Design review: a minibinder against the galactitol-specific IIA component of a Bacillota PTS system

The target is the galactitol-specific IIA component of a PTS system from Bacillota.

Target sequence: MLKNYLNENCILLRPEVDDKFKLLGNMSDLLMREGYVTEDFGQRVIEREKVFPTGLPMEKVGFAIPHADVKYVKKSGLCIAILDKPISFFRMDDNNVAIDIDFVVMIAMKNPDEQLKTLQSLIDSFNNIEGWLELRRVSRVQEAIERLKELFKSFSPN

Starting binder sequence: MFKKFSKKDLEKDKELRELKRQIKIKKFKLFAFQQELPEFIANYGNGEEDKKITRYMKEKIDEVKEELKELKEEEKKLNN

Modelled complex:
Amino acid sequence: MLKNYLNENCILLRPEVDDKFKLLGNMSDLLMREGYVTEDFGQRVIEREKVFPTGLPMEKVGFAIPHADVKYVKKSGLCIAILDKPISFFRMDDNNVAIDIDFVVMIAMKNPDEQLKTLQSLIDSFNNIEGWLELRRVSRVQEAIERLKELFKSFSPN
Amino acid sequence: MFKKFSKKDLEKDKELRELKRQIKIKKFKLFAFQQELPEFIANYGNGEEDKKITRYMKEKIDEVKEELKELKEEEKKLNN
């Protein structure tokens, strides 16, 4: 379950950064300090994003899901940045189209089946645009964690 | 030229917008999975465990393709 991968020390609430590669570096540094990834992980995420961008445009909100090969991961976890000023990423399905990103979810999964399941669950959660937009109103990281746990509950098939 | 929208027309527009959102989600999910599979094959060998993971990934791709097909059929019905 996605909520089990949340760590309050890996949440960036409105970070003061305007460059995607600086942001990715900061996020991977948090994951490394918390013991999730190897020292090479951040460089591999940045290299992958340049070749295989992860921007996902939804109605009025943009997501990015940067990640690297599972061999750079020591234990499974997420790092999430909640942006107040969008940062430009390239579109996953078109490397030449820049889109504004409001939420960056860096994925660090220990094995390939976890990575695929995480990608699936995370992309499915982007259907709940209203739930993600409520994250932008939180004032504290612990409040963000509570909202993310609600977002990451299994999607009801109703 | 001017068209008045009924409550029924507004509900149909809402259903179509939600359905198009779901279709977009499935398309991006499919693209992400199709990107993961060749990266996995390129980086990992032909061991039995690797083949199980490859098979699992292919099965997930097929599941998303079927889900996307069903959503597109529903979109057609709403568009007449």
């Amino acid at each position: 379950m996605l909520k089990n991968y949340l760590n309050e020390n890996c949440i960036l609430l409105r970070p003061e950064v305007d460059d995607k590669f600086k942001l990715l570096g900061n996020m991977s540094d948090l994951l490394m300090r918390e013991g999730y990834v190897t020292e090479d992980f951040g460089q591999r995420v940045i290299e992958r994003e340049k070749v295989f961008p992860t921007g996902l445009p939804m109605e009025k909100v943009g997501f990015a899901i940067p990640h690297a090969d599972v061999k750079y991961v020591k234990k499974s976890g997420l790092c999430i940045a909640i942006l107040d000023k969008p940062i430009s990423f390239f579109r996953m399905d078109d490397n030449n189209v820049a889109i504004d990103i409001d939420f960056v979810v860096m994925i660090a999964m220990k094995n390939p089946d976890e990575q695929l399941k995480t990608l699936q669950s995370l992309i499915d959660s982007f259907n709940n645009i209203e739930g993600w937009l409520e994250l932008r109103r939180v004032s504290r990281v612990q409040e963000a964690i509570e909202r993310l746990k609600e977002l990451f509950k299994s999607f009801s098939p109703n | 030229m001017f068209k008045k929208f009924s409550k029924k027309d507004l509900e149909k527009d809402k259903e179509l917008r939600e359905l198009k959102r779901q279709i977009k989600i499935k398309k991006f999910k499919l693209f992400a999975f199709q990107q993961e599979l060749p990266e996995f094959i390129a980086n990992y060998g032909n061991g039995e465990e690797d083949k199980k993971i490859t098979r699992y990934m292919k099965e997930k791709i097929d599941e998303v393709k079927e889900e996307l097909k069903e959503l597109k059929e529903e979109e057609k019905k709403l568009n007449n």

The structures described here, and the direction of every change in binding, were computed; none has been confirmed by measurement.

K24R with F28L left the design a much weaker binder, by prediction. Both residues are on the binder's first helix. K24 had hydrogen-bonded to the backbone of target P57, and F28 had covered L56, P57, M92 and D93, bridging a strand and a loop of the target. R24 made only slight contact with M58 and E59, while L28 kept L56 alone. Leucine is smaller than phenylalanine and lacks its flat ring, which may be why it covered less. The starting design stayed the reference.

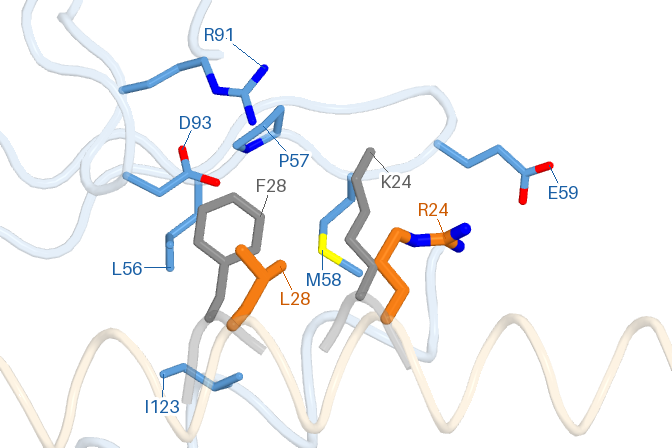
K24R and F28L on the binder, old side chains in gray and new ones in orange, with target residues L56, P57, M58, E59, R91, D93 and I123 in blue. In every panel, a dashed line is a polar contact in that particular model; the text follows the consensus of the predictions, so the two can differ.

Flagged next was Y56F with K60Q, a variant probably indistinguishable in predicted binding from the best design so far. Both positions are on the binder's second helix, where Y56 and K60 had each rested against L116 on a target helix. F56 kept L116 and added K117, while Q60 hardly met the target, with only a glancing approach to Q120. Phenylalanine keeps tyrosine's aromatic ring, so it could plausibly do the same job at L116. Neither substitution was kept.

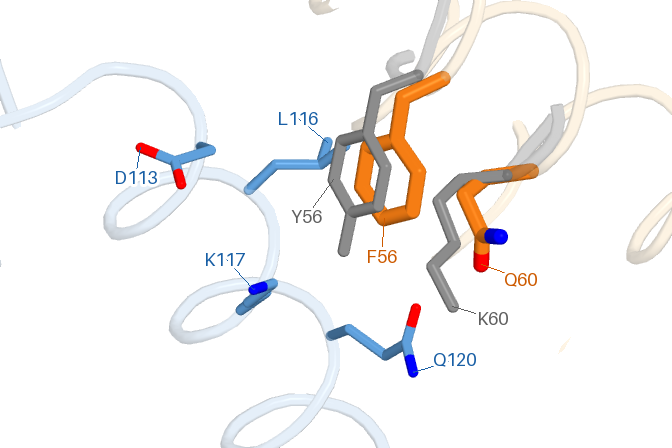
Y56F and K60Q beside target residues D113, L116, K117 and Q120.

All told, the variant with F31Y and E39S was predicted to bind the target more weakly. On the first helix, F31 had lain over M92 and D93 in a target loop, and Y31 did the same. E39 had paired its negative charge with R48 and touched F52; S39 instead hydrogen-bonded to D69. Nearby, the binder's Y44 gave up D69 for P112. Losing the charge pair with R48 is a likely contributor, since serine carries no charge. The best design so far was unchanged.

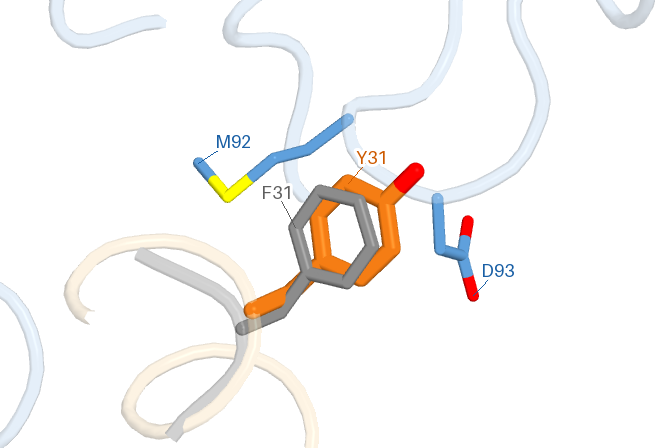
F31Y over target residues M92 and D93.

Introduce E36S and E39I together and what you got was a large predicted decline in binding. E36 had been a busy residue of the first helix, with a salt bridge to R48, hydrogen bonds to H67 and Q115, and contact with L119. S36 only grazed R48 and L119, and I39 only grazed R48 and D69. Both negative charges facing the positive R48 had gone, which probably explains much of the drop, though the two substitutions cannot be separated. The variant was set aside.

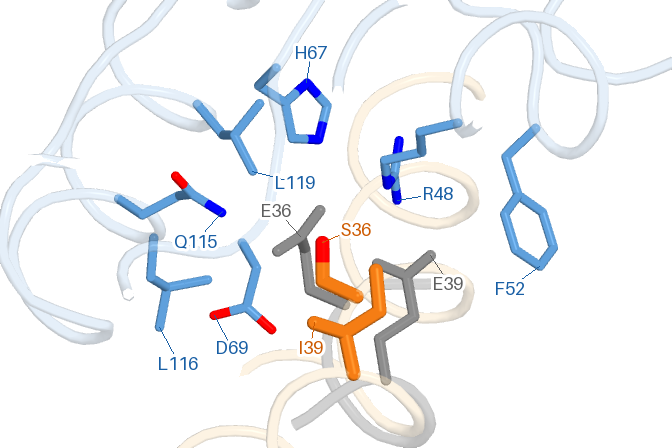
E36S and E39I near target residues R48, F52, H67, D69, Q115, L116 and L119.

Q35F with N43R left the design a much weaker binder, again by prediction. F35 still met F52, as Q35 had. N43, near the end of the first helix, had hydrogen-bonded to D69 in a target loop; R43 formed a salt bridge with D69 but also sat close to the positively charged K71. That repulsion may have offset some of the new attraction, but the contacts do not explain so large a fall. The starting design remained the one to build on.

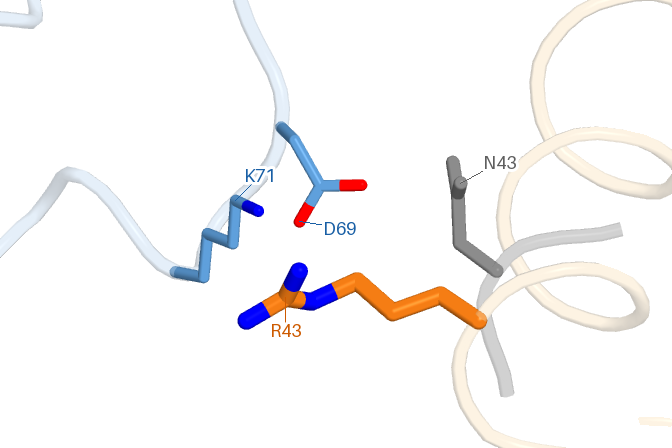
N43R beside target residues D69 and K71.

Flagged next was R21L with F31Q, probably looser than the best design so far in predicted binding. R21, early in the first helix, had lain along M58 and N127; L21 kept only N127. Q31 stayed near M92 and D93 and gained a hydrogen bond to the backbone of M92. The binder's F28 moved onto M58 and lost M92 and D93. Leucine's shorter side chain may simply reach less of the target than arginine's. Neither substitution went forward.

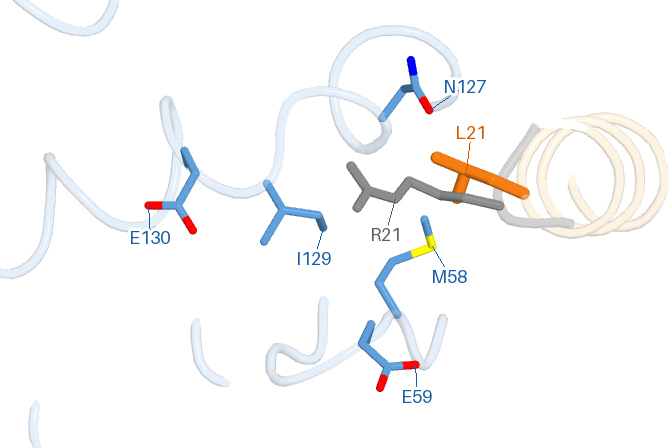
R21L near target residues M58, E59, N127, I129 and E130.

All told, the variant with K24L and F31Y was predicted to bind the target no differently. L24 gave up the hydrogen bond to the backbone of P57 and rested on M58 instead. Y31 again covered M92 and D93, as F31 had. A greasy contact with M58 may have made up for the lost hydrogen bond. Because F31Y was roughly neutral in this company, it looks less likely to have caused the earlier loss alongside E39S. The best design so far still stood.

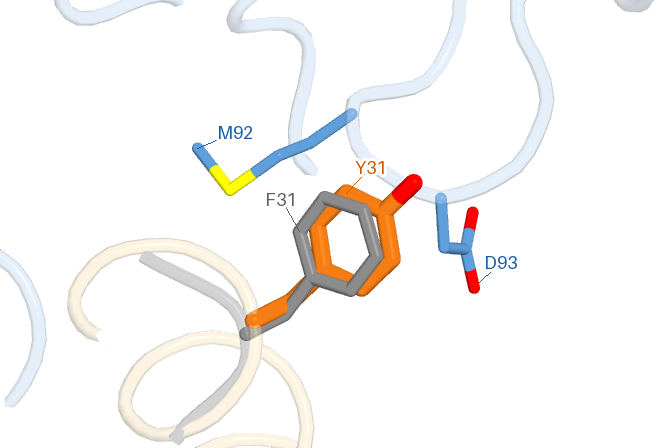
F31Y, in the variant that also carries K24L, with target residues M92 and D93.

Introduce R21E and F33H and what you got was a large predicted decline in binding. E21 lost the contacts with M58 and N127 and placed a negative charge close to the target's E59. H33, midway along the first helix, kept L116 and Q120 and added a hydrogen bond to Q120, yet the design still fell. The like charges at E21 and E59 are a plausible cause, though F33H cannot be cleared. The variant was dropped.

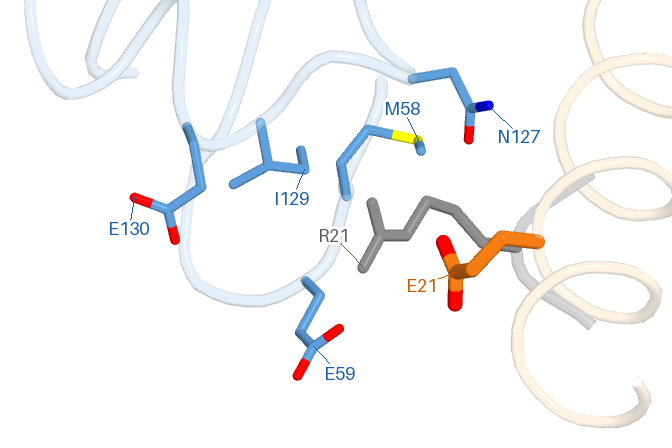
R21E near target residues M58, E59, N127, I129 and E130.

I25A with F40I left the design a much weaker binder, by prediction. I25 had filled a pocket on the target made by M58, I123, F126 and N127; A25 only skimmed M58, I123 and N127. I40 kept F40's contact with P112, but the neighboring Y44 left D69 and turned to P112. Alanine is much smaller than isoleucine, so lost greasy contact at position 25 is the likeliest reason. Again the starting design was retained.

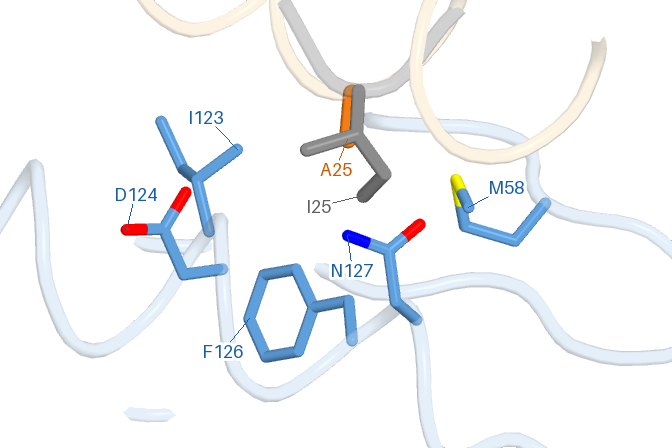
I25A beside target residues M58, I123, D124, F126 and N127.

Flagged next was K29M with N43L, probably tighter than the best design so far in predicted binding. K29 had touched Q120 and I123 on a target helix and formed a salt bridge with D124. M29 kept the first two contacts, and the binder's K26 took over the salt bridge with D124. L43 lost N43's hydrogen bond to D69 but still lay against it. Handing the charge pairing to K26 may have freed position 29 for a greasy side chain. Both substitutions were adopted, and later variants were built on them.

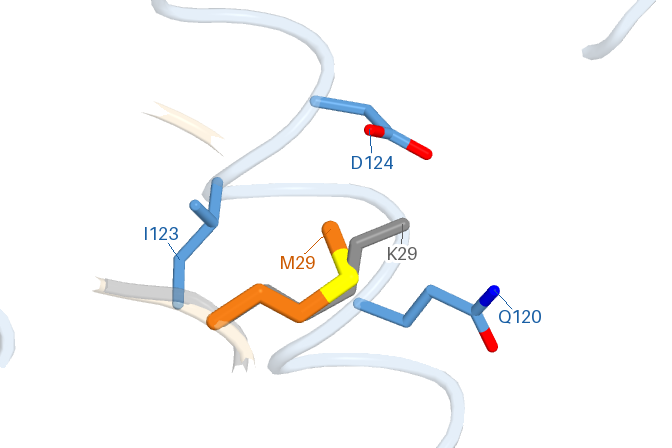
K29M beside target residues Q120, I123 and D124.

All told, the variant with Q22R and Y56F was predicted to bind the target more strongly. R22 did no more than Q22 had, just brushing N127. F56 touched D113, L116 and K117, where Y56 had met L116. Elsewhere R21 reached I129 and M29 reached D124. The wider contact of the greasy F56 may have helped, but Y56F had been neutral beside K60Q, so the credit cannot be assigned. Both substitutions joined the best design so far.

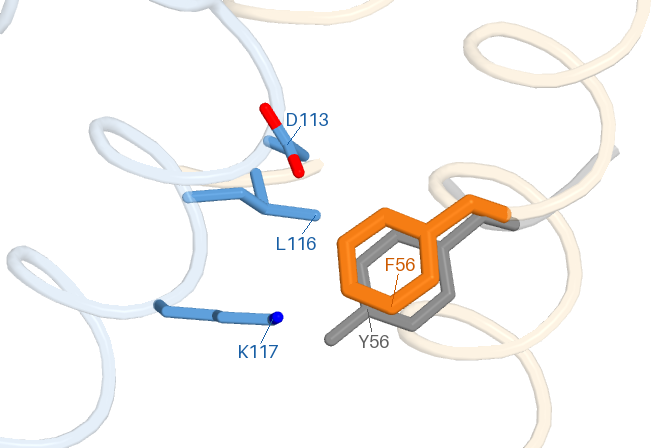
Y56F beside target residues D113, L116 and K117.

Introduce R22K and K26W and what you got was a predicted decline in binding. K22 behaved much as R22 had, with only light contact at N127. K26 had been paired with D124; W26 merely grazed Q120 and D124. Tryptophan is large but uncharged, so losing the attraction to the negative D124 is a reasonable explanation. R22 and K26 were kept.

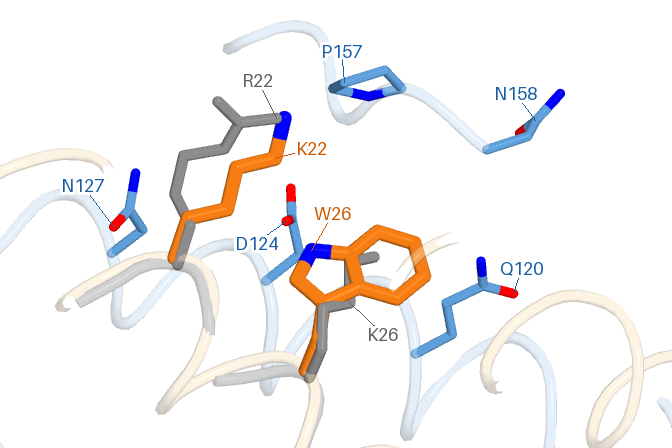
R22K and K26W near target residues Q120, D124, N127, P157 and N158.

R21L with F31A left the design a much weaker binder, by prediction. In the improved design R21 met M58, N127 and I129 and hydrogen-bonded to the backbone of N127; L21 kept only contact with N127. A31 held M92 but lost D93. F28 again slid onto M58 and away from M92 and D93, and K26 lost its salt bridge with D124. Alanine's small size probably left the M92 loop poorly covered, though R21L shares the blame. The variant was not carried forward.

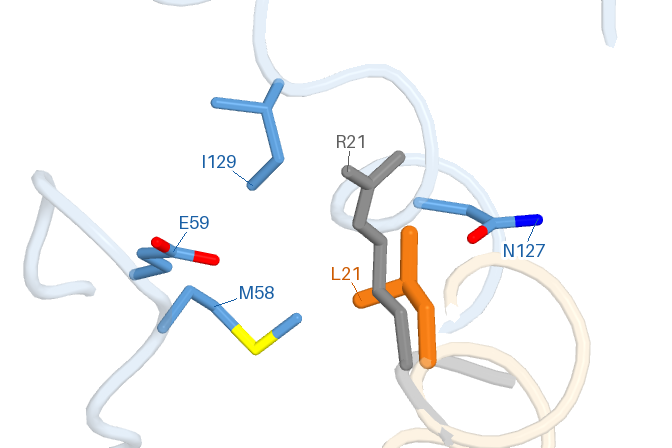
R21L near target residues M58, E59, N127 and I129.

Flagged next was M29Y with Q35F, probably much looser than the best design so far in predicted binding. The model did not settle on a trustworthy placement for this complex, so its new contacts cannot be read. Before the change, M29 had lain against Q120, I123 and D124, and Q35 against F52. Both replacements are bulkier than the originals and may have been hard to fit, but that is only a guess. M29 and Q35 stayed.

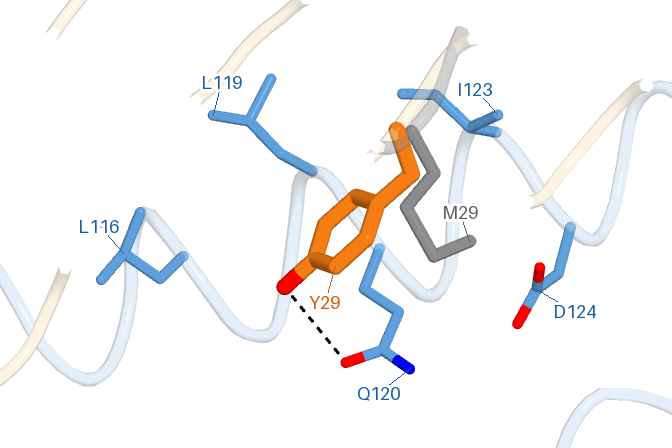
M29Y beside target residues L116, L119, Q120, I123 and D124.

All told, the variant with F33L and E36H was predicted to bind the target far more weakly. L33 kept Q120 but lost L116. H36 held hydrogen bonds to R48 and H67 and contact with L119, but lost the salt bridge with R48 and the hydrogen bond to Q115. Contacts from E39, L43 and Y44 to the target's F52 and D69 also disappeared. Histidine cannot supply glutamate's negative charge opposite R48, a likely part of the loss. The design carried forward did not change.

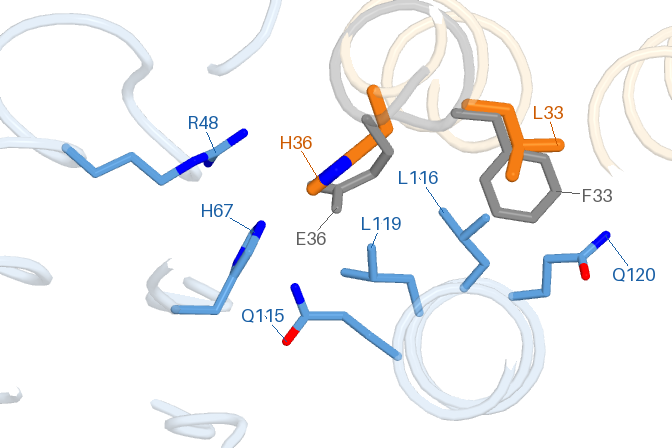
F33L and E36H near target residues R48, H67, Q115, L116, L119 and Q120.

Introduce I25N and K26D and what you got was a large predicted decline in binding. N25 hydrogen-bonded to D124 and N127 but gave up M58, I123 and F126. D26 had no lasting contact with the target, and R21 lost much of its own. A polar side chain in a greasy pocket, next to a negative charge placed near D124, probably hurt, though the shares are unknown. I25 and K26 were retained.

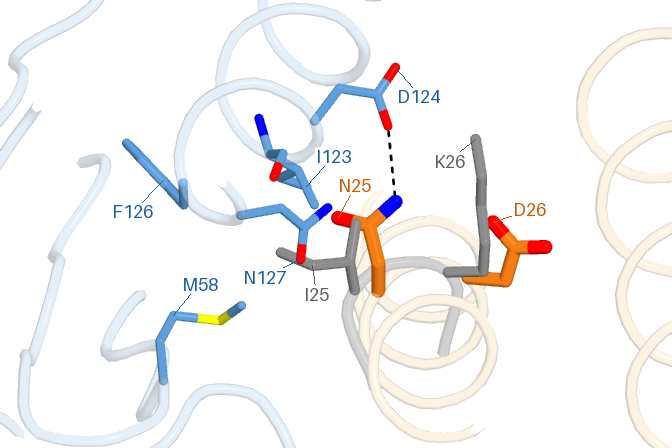
I25N and K26D near target residues M58, I123, D124, F126 and N127.

R21E with F56L left the design a weaker binder, by prediction. E21 kept M58 and hydrogen-bonded to the backbone of E59, but its negative charge again lay close to that residue's own. L56 only skimmed D113, losing F56's contacts with L116 and K117. The repeated like-charge clash with E59 may explain part of the loss, with the missing aromatic ring at position 56 as another candidate. Neither substitution was taken up.

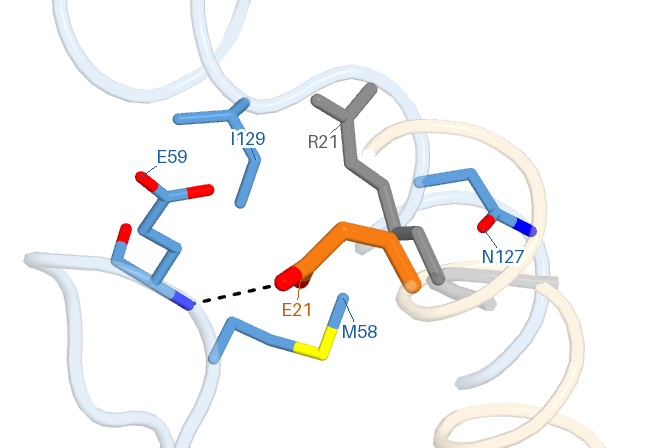
R21E near target residues M58, E59, N127 and I129.

Flagged next was F28L with M57I, probably much looser than the best design so far in predicted binding. L28 held L56 and D93 but lost P57 and M92. I57, on the second helix, kept M57's contact with L116. R21 gained a salt bridge with E59, which did not rescue the design. Leucine's smaller, non-aromatic side chain again seems a poor substitute at position 28, though M57I was not tested apart. The variant was rejected.

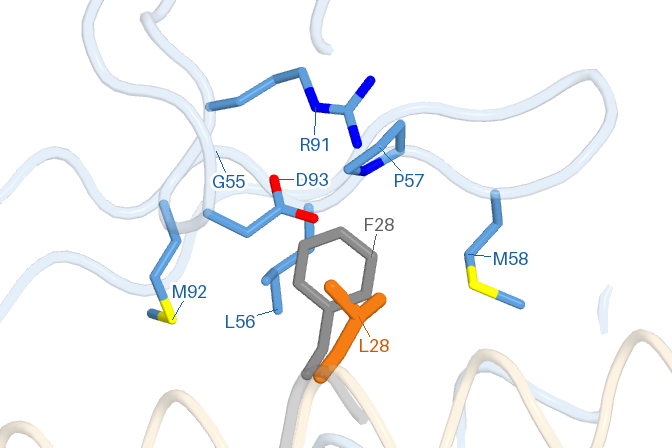
F28L near target residues G55, L56, P57, M58, R91, M92 and D93.

The best design overall was therefore the starting sequence with Q22R, K29M, N43L and Y56F, predicted to bind better than the start.

Final binder sequence: MFKKFSKKDLEKDKELRELKRRIKIKKFMLFAFQQELPEFIALYGNGEEDKKITRFMKEKIDEVKEELKELKEEEKKLNN

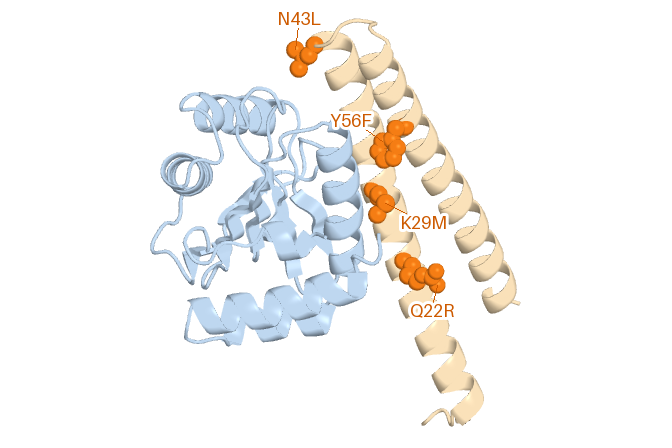
The whole final complex, with the target in pale blue, the binder in pale orange and the side chains that differ from the start as orange spheres.

The predictions favor a first helix that carries most of the interface. At position 25 they favor a greasy side chain of isoleucine's size against M58, I123, F126 and N127; alanine and asparagine both came with large losses. Position 28 appears to want phenylalanine across L56, P57, M92 and D93, since leucine accompanied large losses twice. Position 31 accepts phenylalanine or tyrosine over M92 and D93; glutamine and alanine fared worse, though always alongside R21L.

Charge matters too. The target's R48 favors glutamate at 36, probably supported by glutamate at 39, and D124 favors a lysine at 26, which leaves 29 open to methionine. Arginine looks best kept at 21, where leucine and glutamate appeared only in losing pairs, and a negative charge near E59 is best avoided. Leucine at 43 is a reasonable choice beside D69. Phenylalanine at 33 is the safer choice against L116 and Q120, and bulk at 35 is a risk, though neither was tested alone.

On the second helix, position 56 suits an aromatic side chain against L116, with phenylalanine at least as good as tyrosine, while 60 seems forgiving. Position 24 also has some freedom: leucine was tolerated there. Most substitutions came in pairs, so these preferences are best read as leads to test one at a time.